Q: How does a nanobody grip a site where aromatic and aliphatic side chains lie on exposed strands, ringed by glutamates? The target is a bacterial protein with a HicB-like antitoxin domain.

Target: MLTIEDYEIVIVPSQEKVEHWLYVRFPDIPEILTGGSSIDEAIKNAKEAFDCHREALRKQGKELPEPKRTYALA

Starting nanobody: EVQLLESGGGEVQPGGSLRLSCAASGFTGRIASMSWYRQAPGKQREWVSTIFAAGPTNYAESVKGRFTISRDNAKNTLYLQMSSLRAEDTAVYYCAAEEWFLDPDDPYDEYFILYWGQGTLVTVKP

A model of the two together, with the target as the first chain:
């Protein structure tokens, strides 16, 4: 069973300098693009967005995409 | 060509309401966020509100509880419902959008482009 902890999360600052935003996305779930004005708010919003997206997919009879991760081997 | 077209500005009495609209078109990437800013004469432009692509909203403290941002994803139209308007809300209101691009071959190579509309004037009279 896939949960939010199975996916990579990327947090990047907004290009706009007038207001300080953090964007949050999931590389493997491009439909989810959200953010917040702090790391805590951005993560909270990302959790909510993930849950809503998963539920929307369930109602459509669709599944979350499989996580795709690459590790560097040293 | 990206376009942001604001409308709905006008003159209103204190305590009144207005709804601003911003029609967005011409984007080839995803709209990561849409925002309202405002600029009163002789002042710096200030942030008012933002809605993110996934739905979360944020507001400047000066408008919290009085203004509501919303978006119609099917029409790519941003709204700002303004209530309990005050003289200090008099300003040109600008729509802004941040477009997000991701390299399809590198999920970590991304960039954003910021666009501005031409503005719509809101005047709150004594």
């Amino acid at each position: 069973m896939l949960t939010i902890e199975d996916y990579e999360i990327v947090i990047v600052p907004s290009q706009e300098k007038v207001e300080h935003w953090l964007y949050v996305r999931f590389p493997d779930i491009p439909e989810i693009l959200t953010g917040g004005s702090s790391i805590d708010e951005a993560i909270k919003n990302a959790k909510e967005a993930f849950d809503c997206h998963r539920e929307a997919l369930r109602k459509q009879g669709k599944e979350l995409p499989e996580p795709k991760r690459t590790y560097a081997l040293a | 060509e990206v376009q942001l077209l604001e409308s709905g500005g006008g003159e209103v009495q204190p305590g009144g309401s207005l709804r601003l609209s911003c029609a967005a078109s011409g984007f080839t990437g995803r709209i990561a966020s849409m925002s309202w800013y405002r600029q009163a004469p002789g002042k710096q432009r200030e942030w008012v509100s933002t809605i993110f692509a996934a739905g979360p909203t944020n507001y400047a403290e000066s408008v919290k509880g009085r203004f509501t941002i919303s978006r119609d994803n099917a029409k790519n139209t941003l709204y700002l419902q303004m209530s309990s308007l005050r003289a200090e809300d008099t300003a040109v209101y600008y729509c802004a959008a941040e477009e997000w691009f991701l390299d399809p071959d590198d999920p970590y190579d991304e960039y954003f482009i910021l666009y501005w509309g031409q503005g719509t004037l809101v005047t709150v009279k004594p």

A: It has to cover nonpolar surface while satisfying the polar groups nearby. Every complex here is modelled and every outcome predicted, not measured. Numbering runs sequentially along each chain, without an antibody scheme.

Q: What does p.Asn58Asp/p.Pro107Ala do to the binder?

A: Binder Asn58 touches target Trp21 and hydrogen-bonds to Glu41, while the binder's Pro107 backbone bonds to target Arg25. Predicted binding is about level, so the baseline stays. Asp58 bonds to target Ser37 instead, perhaps an even trade, and Ala107 keeps the backbone bond and meets target Pro27.

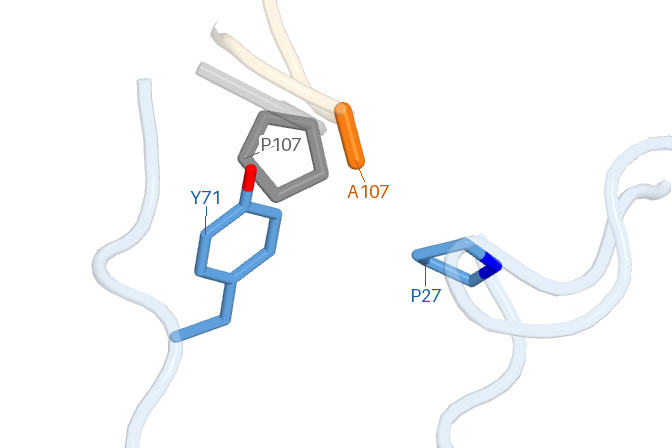
The p.Pro107Ala swap near target Pro27 and Tyr71, with the old side chain gray, the new orange and target residues blue. Here and below, any dashes link polar atoms that lie close in one sampled model; the text counts only contacts that most of the models share.

Q: And p.Ala32Ile/p.Phe112Ile?

A: Binder Ala32 rests against target Tyr23 and Leu33, and Phe112 against target Val12, Gln15 and Tyr23. The pair is expected to hurt and is dropped. No reliable placement emerges, so crowding at 32 or lost aromatic cover at 112 is only a guess.

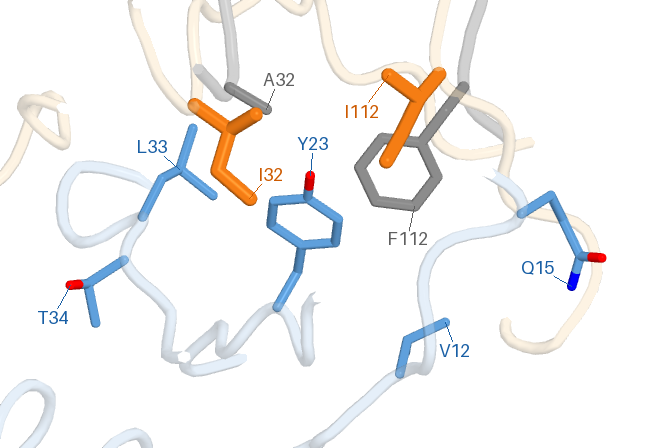
The p.Ala32Ile/p.Phe112Ile swaps with target Val12, Gln15, Tyr23 and Leu33.

Q: What about p.Ala54Gly/p.Trp100Tyr?

A: Binder Ala54 bonds backbone to backbone with target Leu33 and touches Thr34; binder Trp100 lies on target Arg25 and Leu33. The model sees little difference, and neither swap is kept. Gly54 only grazes Leu33, but Tyr100 preserves the packing and hydrogen-bonds to Arg25, possibly compensating.

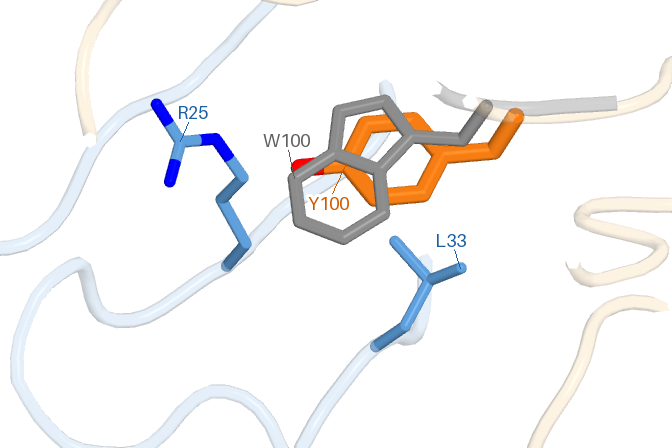
The p.Trp100Tyr swap beside target Arg25 and Leu33.

Q: How does p.Arg30Ala/p.Ala53Val fare?

A: In CDR1, Arg30 hydrogen-bonds to the target backbone at Pro30 and Glu31; in CDR2, Ala53 touches target Leu33. This variant is less likely to bind, by the model, and is set aside. Its placement is uncertain, though alanine cannot replace arginine's side-chain bonds, which may matter.

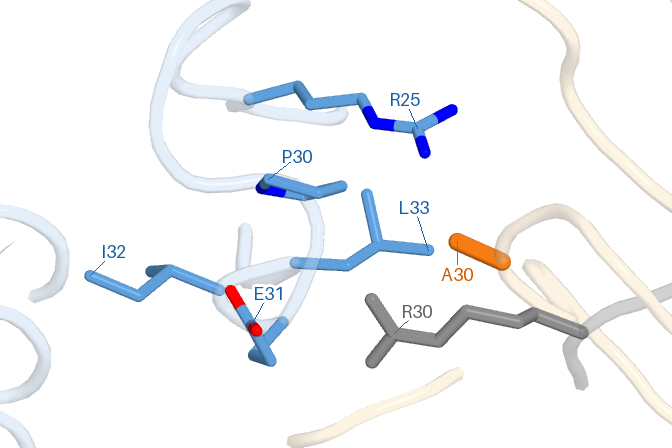
The p.Arg30Ala swap near target Pro30, Glu31 and Leu33.

Q: And p.Asn58Trp/p.Glu98Trp?

A: Binder Asn58 meets target Trp21 and Glu41, while Glu98 in CDR3 bonds to target Tyr23 and the Gln15 backbone. These swaps are expected to hurt, so the baseline stands. The large indoles may be hard to fit, but there is no dependable structure to show it.

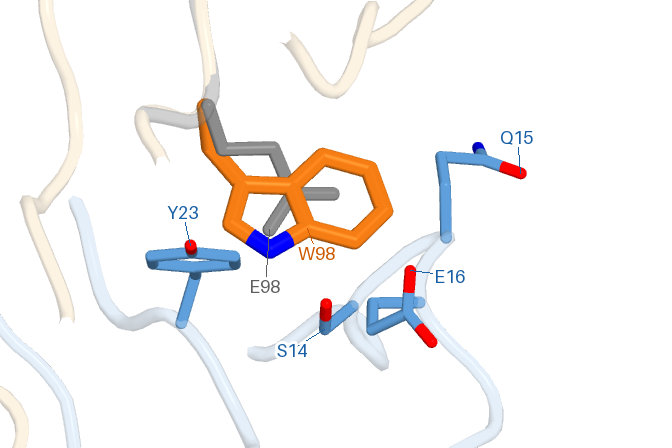
The p.Glu98Trp swap, laid onto the baseline's pose, near target Gln15 and Tyr23.

Q: What happens with p.Pro56Phe/p.Tyr108Phe?

A: Binder Pro56 sits against target Thr34 and Asn45, and Tyr108 bonds to target Glu8. The variant is about as likely to bind, by the model, and is not adopted. Phe56 reaches target Thr34, Glu48 and Ala49, while Phe108 meets target Tyr71. New packing may offset the missing hydroxyl.

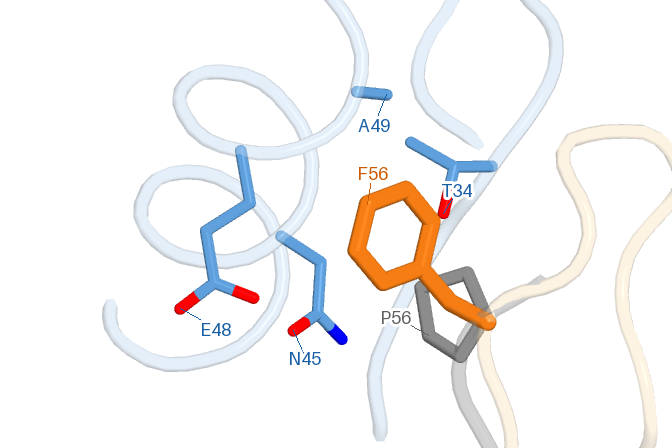
The p.Pro56Phe swap among target Thr34, Asn45, Glu48 and Ala49.

Q: And p.Pro107Tyr/p.Tyr108Glu?

A: The original CDR3 residues bond to target Arg25 and Glu8, respectively. The swaps are expected neither to help nor to hurt, leaving the baseline alone. Tyr107 leans on target Pro27 and Glu108 finds no stable partner, suggesting that the old bonds are dispensable.

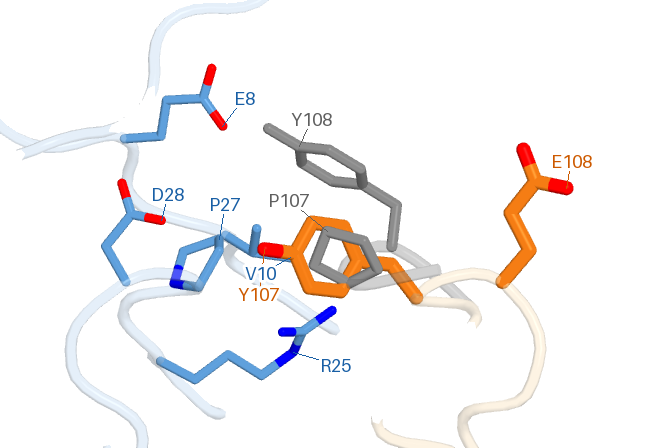
The p.Pro107Tyr/p.Tyr108Glu swaps near target Glu8, Arg25 and Pro27.

Q: What of p.Asn58Lys/p.Glu98Tyr?

A: Binder Asn58 still bonds to target Glu41, and Glu98 to target Gln15 and Tyr23. Predicted binding hardly moves, so neither swap stays. The nanobody shifts: Lys58 touches target Val18 and Trp21 and bonds to Ser37, while Tyr98 lies against target Glu16 and Tyr23. One contact network seems to replace another.

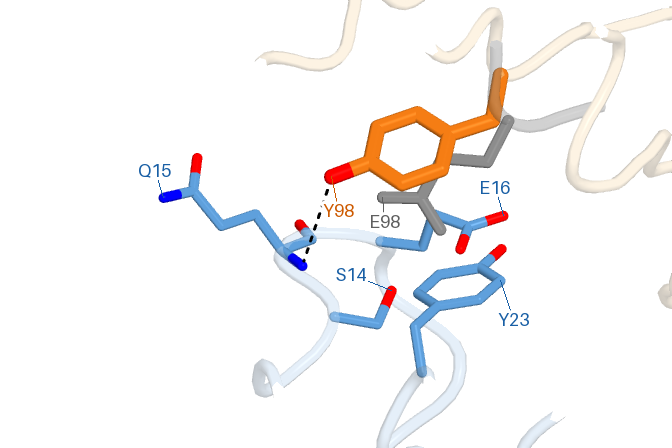
The p.Glu98Tyr swap near target Gln15, Glu16 and Tyr23.

Q: And p.Pro56Gln?

A: Binder Pro56 touches target Thr34 on a strand and Asn45 on a helix. This swap is expected to help and enters the baseline. Gln56 keeps the Asn45 contact and hydrogen-bonds to Thr34, so its amide probably suits this polar spot better than proline's ring.

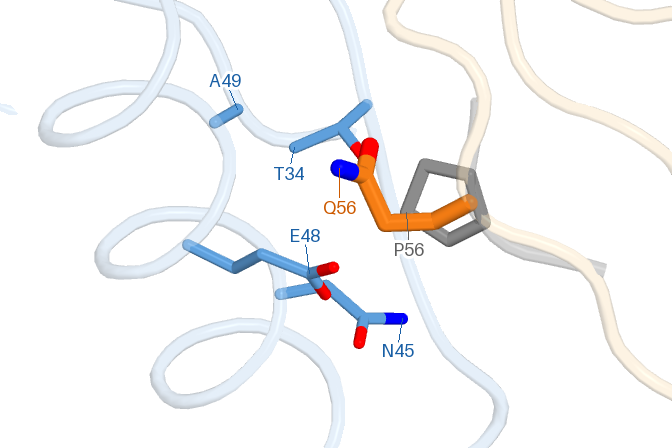
The p.Pro56Gln swap beside target Thr34 and Asn45.

Q: What does p.Phe52Tyr do?

A: Binder Phe52 covers target Trp21, Tyr23 and the strand from Thr34 to Gly36. By the model, the variant is less likely to bind, so phenylalanine stays. Tyr52 keeps the aromatic neighbours and bonds to target Glu19 but leaves the strand. Accommodating the hydroxyl apparently costs close packing over the glycines.

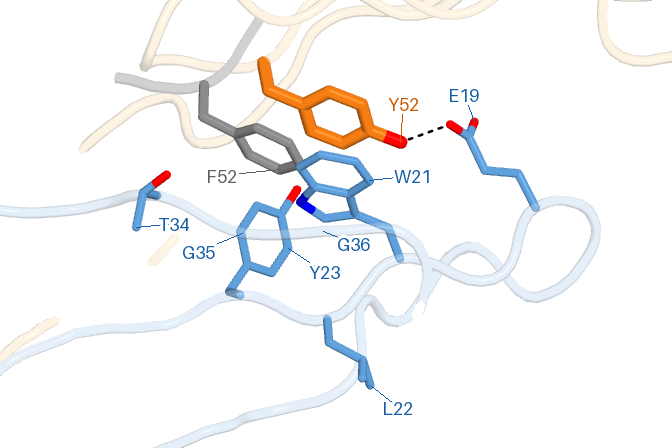
The p.Phe52Tyr swap with target Glu19, Trp21, Tyr23 and Gly35.

Q: And p.Ser35Ala/p.Phe52Thr?

A: Binder Ser35 just brushes target Trp21, part of the patch that Phe52 covers. The pair is expected to hurt badly and is discarded. The complex cannot be placed reliably; losing the ring is a plausible cause, though it is not isolated here.

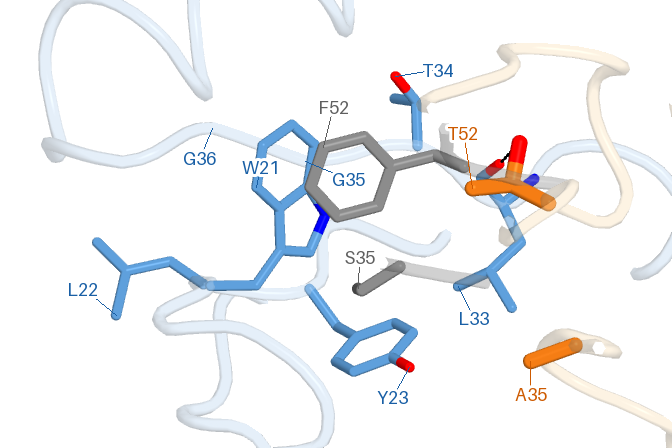
The p.Ser35Ala/p.Phe52Thr swaps near target Trp21, Tyr23 and Gly35.

Q: How about p.Gln56Ser/p.Glu98Arg?

A: Binder Gln56 bonds to target Thr34, and Glu98 to target Gln15 and Tyr23. Binding becomes less likely, by the model, and the baseline holds. Arg98 bonds to target Ser14 and Tyr23 and forms a salt bridge with Glu19. Yet Ser56 misses Thr34 and binder Phe112 leaves Gln15, losses that may outweigh those gains.

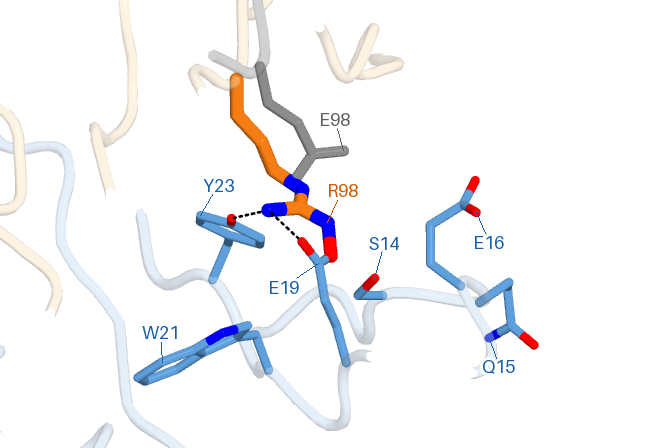
The p.Glu98Arg swap near target Ser14, Glu19 and Tyr23.

Q: And p.Asn58Pro/p.Tyr111Gln?

A: Binder Asn58 bonds to target Glu41, while Tyr111 skims target Gln15. The swaps are expected to hurt and are left out. Pro58 touches target Trp21 without that bond, and Gln111 has no lasting partner. Binder Phe52 and Ala53 lose target Gly36 and Leu33, respectively, hinting at a disturbed CDR2.

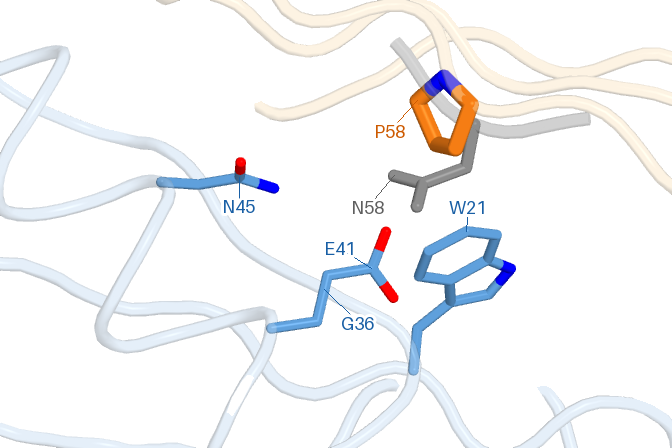
The p.Asn58Pro swap near target Trp21 and Glu41.

Q: What about p.Gln56Ser/p.Trp100Arg?

A: Binder Gln56 meets target Thr34 and Asn45; Trp100 covers target Arg25 and Leu33. The model finds this variant far less likely to bind, and it is dropped. Its geometry is uncertain, but arginine could repel Arg25, and serine may again miss Thr34.

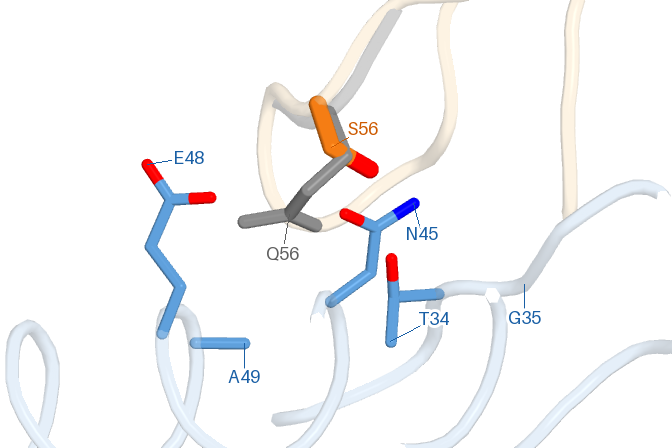
The p.Gln56Ser swap, laid onto the baseline's pose, near target Thr34 and Asn45.

Q: And p.Ala53Tyr/p.Ile113Lys?

A: Binder Ala53 touches target Leu33, whereas Ile113 has no persistent target partner. The variant is more likely to bind, by the model, and becomes the baseline. Tyr53 still meets Leu33, and Lys113 stays unengaged. The ring may cover leucine more fully, but the contacts do not clearly explain the gain.

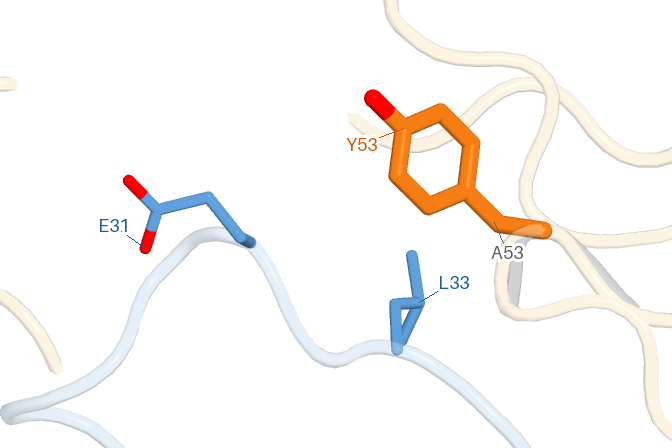
The p.Ala53Tyr swap beside target Glu31 and Leu33.

Q: How does p.Thr50Val/p.Leu114Ala fare?

A: Binder Thr50 now scarcely reaches target Trp21, and Leu114 lies against target Glu16. Together the swaps are expected to help, and both are kept. Val50 packs against Trp21, while Ala114 loses its target contact. A methyl replacing a hydroxyl may suit the indole, and leucine may have offered glutamate little; neither effect is isolated.

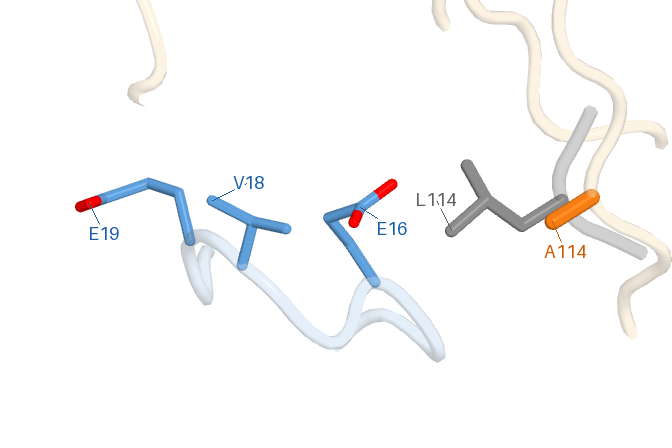
The p.Leu114Ala swap near target Glu16, Val18 and Glu19.

Q: Which design comes out best overall?

A: The one carrying p.Thr50Val/p.Ala53Tyr/p.Pro56Gln/p.Ile113Lys/p.Leu114Ala. By the model it is far more likely to bind than the start, with moderate confidence in its interface.

Its sequence: EVQLLESGGGEVQPGGSLRLSCAASGFTGRIASMSWYRQAPGKQREWVSVIFYAGQTNYAESVKGRFTISRDNAKNTLYLQMSSLRAEDTAVYYCAAEEWFLDPDDPYDEYFKAYWGQGTLVTVKP

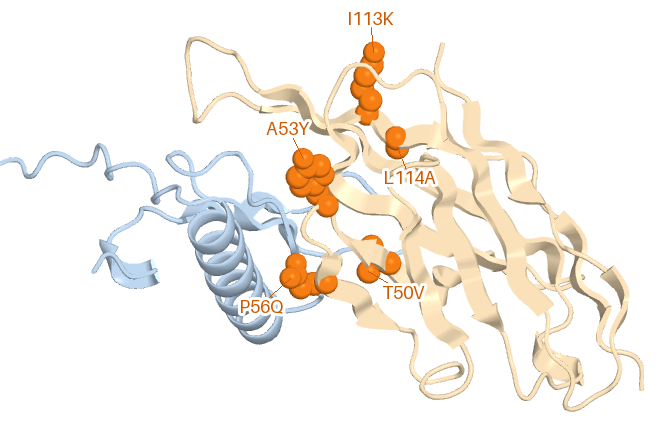
The final complex, with the target pale blue, the binder pale orange and changed side chains as orange spheres.

Q: So what does this target want from a binder?

A: The predictions favor nonpolar cover on its strands: binder Phe52 over target Trp21, Tyr23 and the glycines, Val50 beside Trp21, and aromatics at binder 53, 100 and 112 against target Leu33, Arg25 and Val12. Around that, they favor hydrogen bonds from binder Arg30 to the target's Pro30 backbone, Gln56 to target Thr34, Asn58 to target Glu41, and Glu98 to target Gln15 and Tyr23. Only Phe52 and Gln56 are supported by single swaps, and binder 58, 98, 107 and 108 tolerate some alternatives.

They disfavor adding a hydroxyl to the ring at binder 52. With less certainty, they also disfavor removing that ring, losing Arg30, shortening Gln56 to serine, or placing proline at 58 or arginine at 100.